Substitutions in a minibinder against an archaeal inorganic pyrophosphatase

Target, inorganic pyrophosphatase from Archaea: MNYHDIDIGENVPEIFRAVIEIPRESRNKYEMHDELLILDRVLHSSLTYPTNYGFIPQTQAKDGDALDILVWSRFPLDPRCVVTVRPLGMLKMRDEQGEDNKILAVPYNDPFFEDTVDIEDVQEGFLKEMTQFFKRYKELEEGKTTTVEGWFPKEVAKEYLLDAMERYNELKNR

Starting binder: KDIDDYTPEEQKLTKEVVRIYRKYRKRILAAKSDEERERLYREAEEEIRRAGIPDDFPGWFYLDPLKILIRRLRR

Modelled complex:
């Protein structure tokens, strides 16, 4: 079973599925390769992932990989967890290989997030924590750079998600 | 440019670009032809320019999701 091909859901881009690779607060950078969970590396810094981190199935970003997602939950989610989410916004960033944007989302029906519906509802301190993480998590690695360009509202996240789905579907039909 | 490098003036400009983006997104969704959507895109671009947004300001990134939307609606 390839987790990248599981059904994204019926109500995209309002509600969709994400596959978790890395639990929040982890220093272990896990990656899914088909059904295998591979430890890519332990992060060199004391920084930990501020949210759960993974990918959106049935998508392809411009770099050829599935579109990345940050899933904000109260507690860590286990790797391989398939979670149904709704988007809050998008982190626009670049790395040494180009565009590296990430959707920010929450579990779609968790009462804790009832009043969190767009990027404006995310506390400034949390946005700063996530920004700092992505600016610095590869800082000690030779030849790697990151630039965090900003946080964008959910309308932008939805448009980028639909674009990534279209790209995935075009490859499947060739 | 990193988000940390923005001055208070640049942050204010960003809010204005978001307002323009949201306005034209609604209009593009409501438009009935590809020609009208292309005209609305050009109007969005002009409105951003009239608001005094510098040509090199990262807020111009908000035109990208409008292009994506127009391309998707053309299908």

All structures, and all gains, losses and neutral effects described here, are computational estimates rather than measurements.

Variant 1. I3->Y altered the binder's N-terminal loop, where I3 lay against target G150 and formed a backbone-to-backbone hydrogen bond with target V148. The substitution was computed to be favorable, and the variant became the incumbent. Y3 kept those interactions and also reached target T131 and W151. Glycine has no side chain, so the target strand at G150 probably offers a surface that a flat ring covers better than a branched aliphatic group.

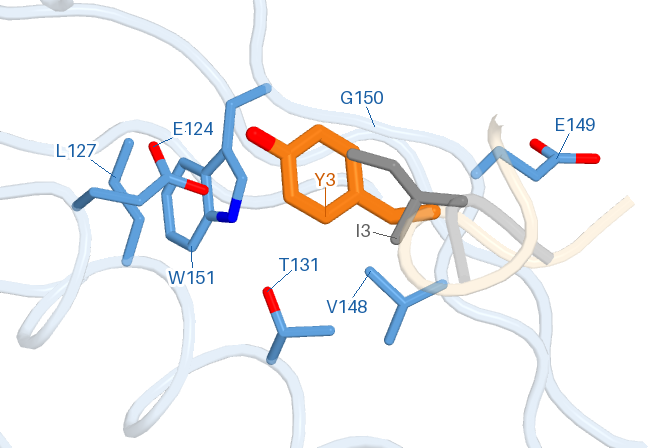
I3->Y near target T131, V148, G150 and W151, with the old side chain in gray, the new one in orange and target residues in blue. Here and below, any dashes link polar atoms that lie close in one sampled model; the description keeps to bonds found in a majority of the models.

Variant 2. I68->L was made in the binder's third helix, where I68 rested on E159, Y160 and D163 of a target helix. Predicted affinity rose, and L68 was carried forward. Leucine stayed on Y160 and D163 but no longer touched E159, so added contact did not explain the gain. Leucine branches farther from the backbone than isoleucine and may have suited both the helix and the available space better.

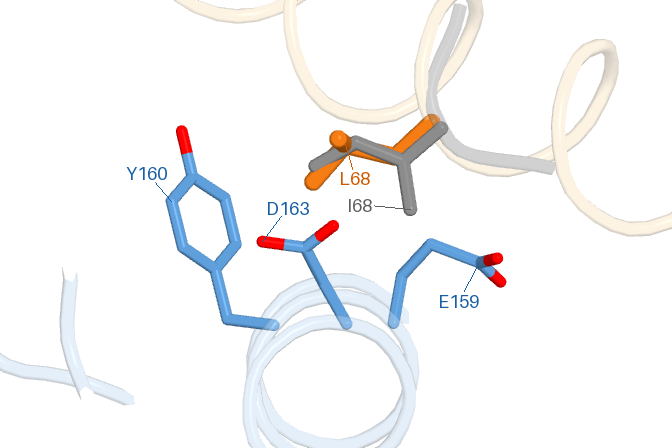
I68->L beside target E159, Y160 and D163.

Variant 3. Y21->H replaced a tyrosine in the binder's first helix that leaned against target E155 and V156. This was expected to reduce affinity greatly, and Y21 was retained. Histidine only grazed those residues. New interactions elsewhere, including a salt bridge from binder R25 to target E159, did not compensate. The smaller, more polar ring probably covered too little of V156 and the nonpolar stem of E155.

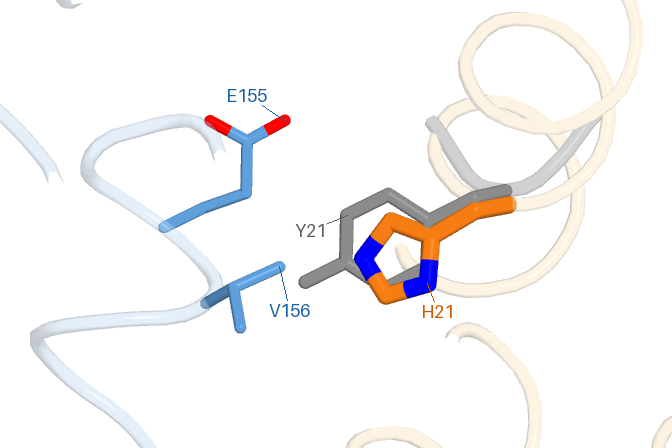
Y21->H beside target E155 and V156.

Variant 4. R22->Q changed the next residue in that helix, an arginine that formed salt bridges with target D118, E120 and E155. Predicted affinity fell sharply, leaving the incumbent in place. Q22 made no lasting contact with the target. Binder R25 paired with E155, but binder Y21 lost its contact with that residue, and binder Y3 came away from target W151. A shorter, neutral amide apparently could not replace a positive charge in this acidic cluster.

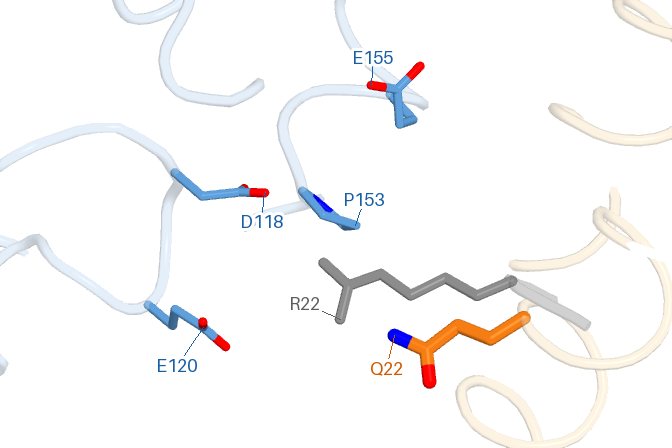
R22->Q with target D118, E120, P153 and E155.

Variant 5. Y62->F removed the hydroxyl from a ring in the binder's third helix that sat against target F152, P153 and V156. The change was computed to be unfavorable and was not kept. F62 touched the same residues, so the contacts offered no explanation. The hydroxyl may have contributed a polar interaction or helped position the ring, although no hydrogen bond from it to the target was identified.

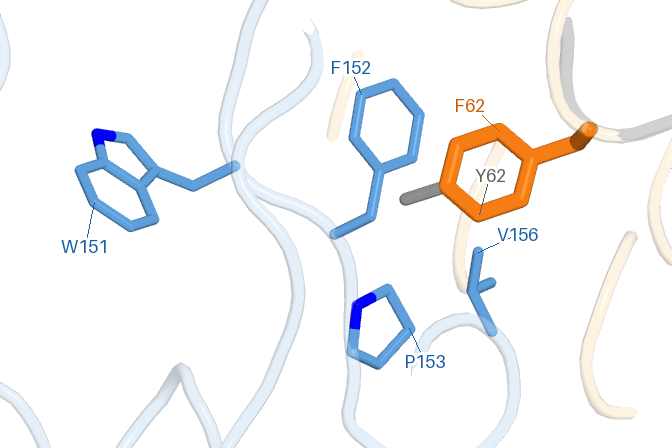
Y62->F among target W151, F152, P153 and V156.

Variant 6. Y3->F removed the hydroxyl from the binder tyrosine that touched target T131, G150 and W151 and was bonded through its backbone to V148. Predicted affinity was essentially unchanged, and the incumbent kept Y3. F3 preserved the backbone bond and the G150 contact but lost T131 and W151, while binder D2 gained a hydrogen bond to the V148 backbone. The benefit in variant 1 therefore probably came mainly from a ring over G150, rather than from the hydroxyl or the extra reach.

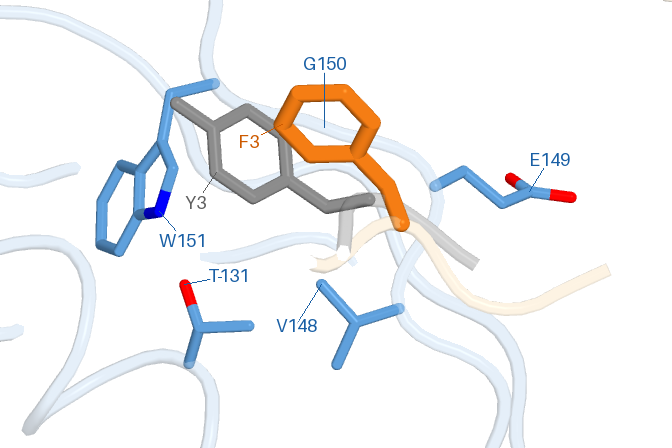
Y3->F near target T131, V148, G150 and W151.

Variant 7. L68->Y placed an aromatic residue where the binder's leucine met target Y160 and D163. It was computed to be strongly unfavorable, so L68 stayed. The complex could not be modelled with confidence, and no new contacts could be assigned. Given the preference for leucine over isoleucine, this position may be sensitive to shape and too confined for a large, rigid ring.

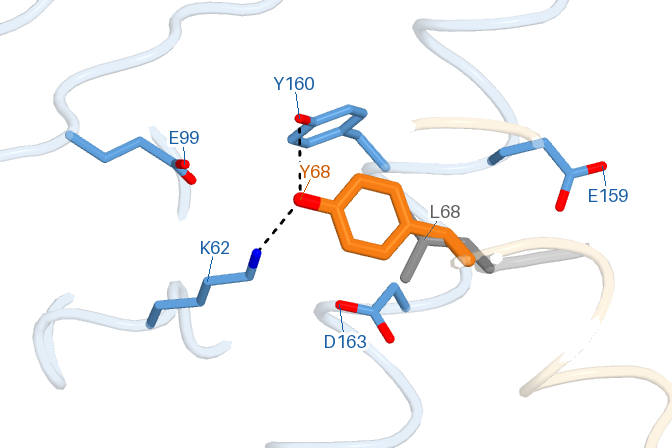
L68->Y with nearby target residues, including E159, Y160 and D163.

Variant 8. R22->A cut the binder arginine that paired with target D118, E120 and E155 back to a methyl group. A large fall in predicted affinity followed, and the variant was discarded. A22 had no persistent target contact. Binder R25 again paired with E155, but binder Y21 lost E155 and binder Y62 lost target P153 and V156. Together with variant 4, this suggested that R22 both complemented the acidic cluster and held neighboring aromatic residues against the target.

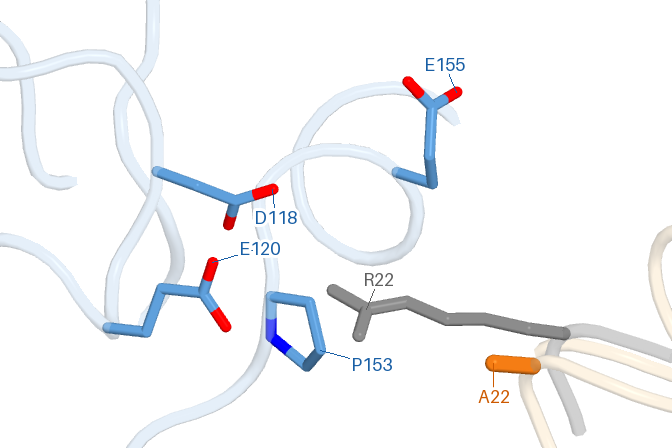
R22->A with target D118, E120, P153 and E155.

Variant 9. F61->S exchanged a ring in the binder's third helix, which lay across target strand residues K92, E149 and F152, for a small polar group. The substitution was expected to reduce affinity substantially and was dropped. Serine merely brushed K92 and F152, and the adjacent binder Y62 lost target P153 and V156. F61 likely supplied nonpolar bulk against F152 and the aliphatic part of K92 while also supporting its neighbor.

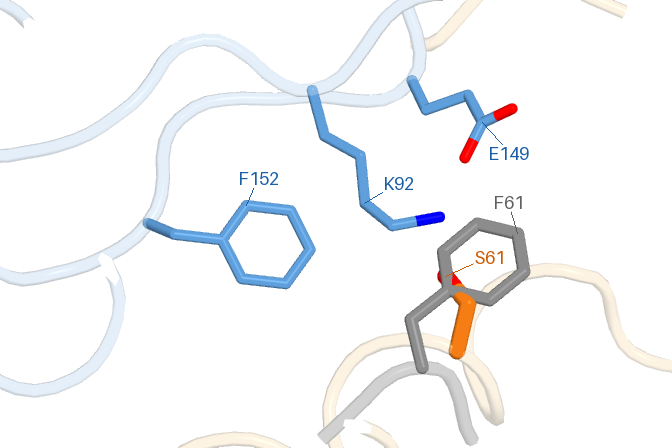
F61->S facing target K92, E149 and F152.

Variant 10. F61->M and Y62->H were introduced together in the binder. F61 had contacted target K92, E149 and F152, and Y62 had contacted F152, P153 and V156. Predicted affinity dropped steeply, and the incumbent stood. Neither new residue held a steady contact, and binder P65 lost target Y160. The patch around F152 appeared to favor the original aromatic pair, although the loss could not be divided between the substitutions.

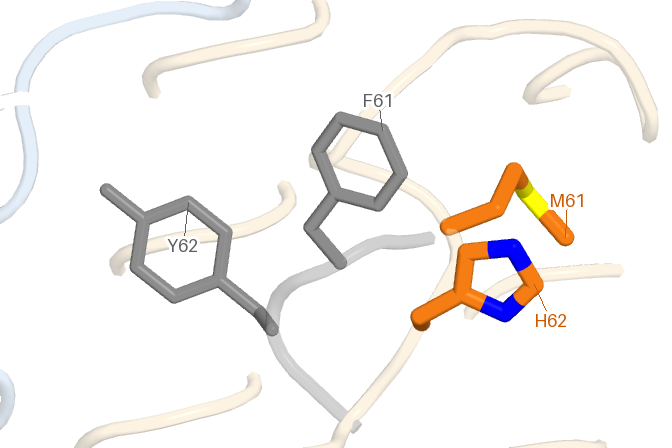
F61->M and Y62->H, with the old binder laid onto the new pose and no target residue close enough to be drawn.

Variant 11. Y6->F and L68->N combined changes in the binder's N-terminal loop and third helix. Y6 had only lightly touched target E149, whereas L68 rested on Y160 and D163. The pair was computed to be highly unfavorable, and neither was retained. No reliable binding arrangement emerged. A polar amide may have been a poor replacement for leucine against Y160, but an effect of removing the Y6 hydroxyl could not be excluded.

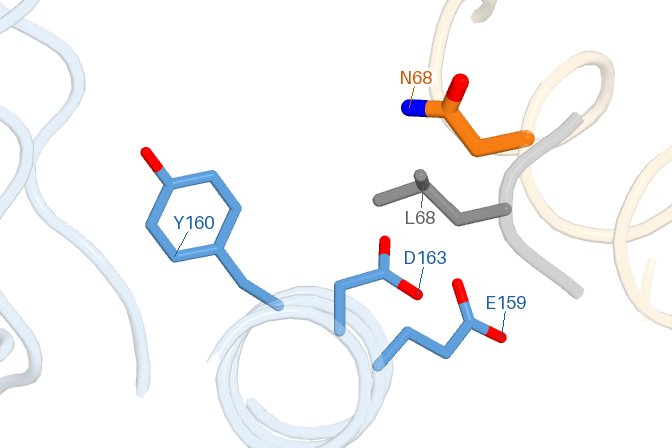
L68->N beside target E159, Y160 and D163.

Variant 12. R22->Y and P65->R changed the binder arginine paired with target D118, E120 and E155 and the third-helix proline lying on target V156 and Y160. The combination was expected to reduce affinity severely and was set aside. The binder's placement on the target was uncertain. Losing R22 could have been sufficient, as variants 4 and 8 suggested, so the result said little about arginine at position 65.

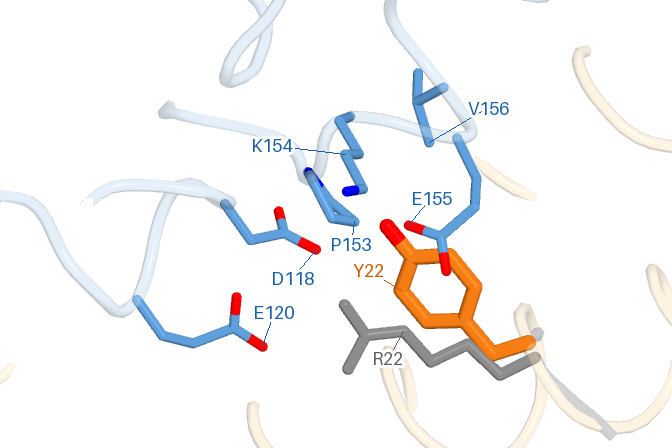
R22->Y, with the variant laid onto the earlier design's pose, near target D118, E120, P153 and E155.

Variant 13. R25->K exchanged one basic residue for another in the binder's first helix, where R25 lay against target E155. Predicted affinity fell greatly, and R25 was kept. The model gave no trustworthy placement of the binder, and the modest original contact did not account for so large an effect. Charge alone seemed insufficient; arginine's longer reach and flat guanidinium group may have mattered.

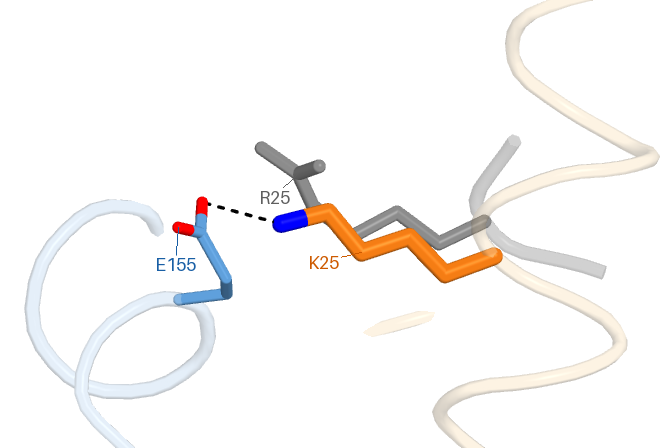
R25->K beside target E155.

Variant 14. P65->V and R71->K both lay in the binder's third helix, where P65 touched target V156 and Y160 and R71 formed a salt bridge with target D163. Together they were expected to enhance affinity, and this variant became the incumbent. V65 contacted V156 and E159, and K71 preserved the salt bridge. Binder F61 gained target M90 and V156 while giving up E149, which binder P58 now touched. Replacing proline restores a backbone NH and may have let the helix settle more closely, but neither substitution was tested alone.

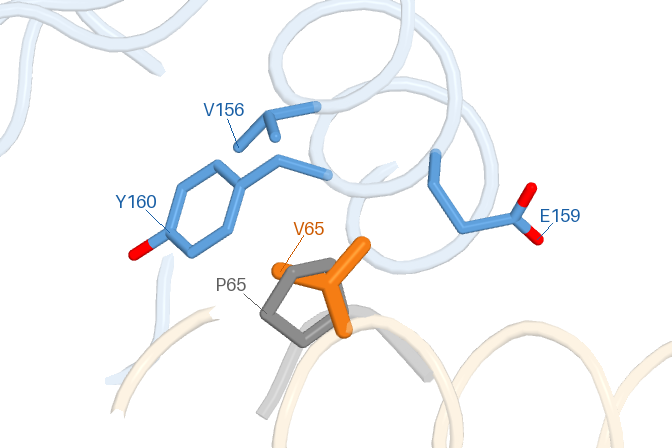
P65->V beside target V156, E159 and Y160.

Variant 15. V17->L changed a residue in the binder's first helix that had no sustained contact with the target. It was computed to be favorable and was adopted. L17 likewise stayed clear of the target, and binder R75 lost a contact with target E166, so the interface did not explain the gain. Leucine may have stabilized the helix or improved packing within the binder.

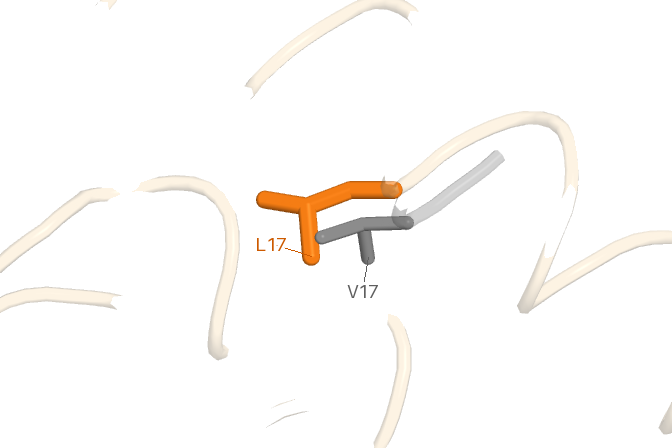
V17->L, with no target residue close enough to be drawn.

Variant 15 was the best design overall, combining I3->Y, V17->L, P65->V, I68->L and R71->K. Its predicted affinity was far above that of the starting binder, and its interface was modelled with confidence.

Final binder: KDYDDYTPEEQKLTKELVRIYRKYRKRILAAKSDEERERLYREAEEEIRRAGIPDDFPGWFYLDVLKLLIKRLRR

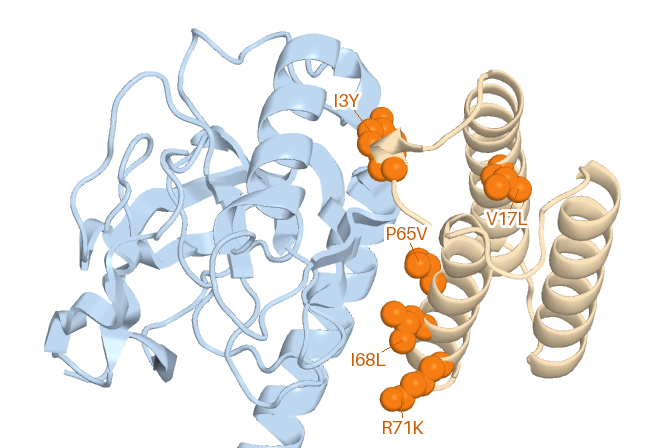
The final complex, with the target in pale blue, the binder in pale orange and side chains that differ from the start as orange spheres.

For this target, the predictions favored aromatic packing flanked by complementary charges. Binder F61 and Y62 covered the patch around target F152 and V156, with tyrosine preferred to phenylalanine at 62, and binder Y21 lay over target E155 and V156. Binder R22 engaged the acidic cluster of D118, E120 and E155, and arginine was also preferred to lysine at 25. At binder position 3, either tyrosine or phenylalanine suited target G150, alongside a backbone hydrogen bond to V148.

Along the target helix from V156 to D163, the predictions favored leucine at binder position 68 and valine at 65, the latter tested only with K71. Leucine was also preferred at 17, away from the interface. Binder D2 and D4 paired with target K135, and binder R72 with target E159, although these positions were never varied. The changes to avoid, according to the predictions, were removing the charge at 22, replacing the rings at 21 or 61 with smaller polar groups, and placing a bulky aromatic residue at 68.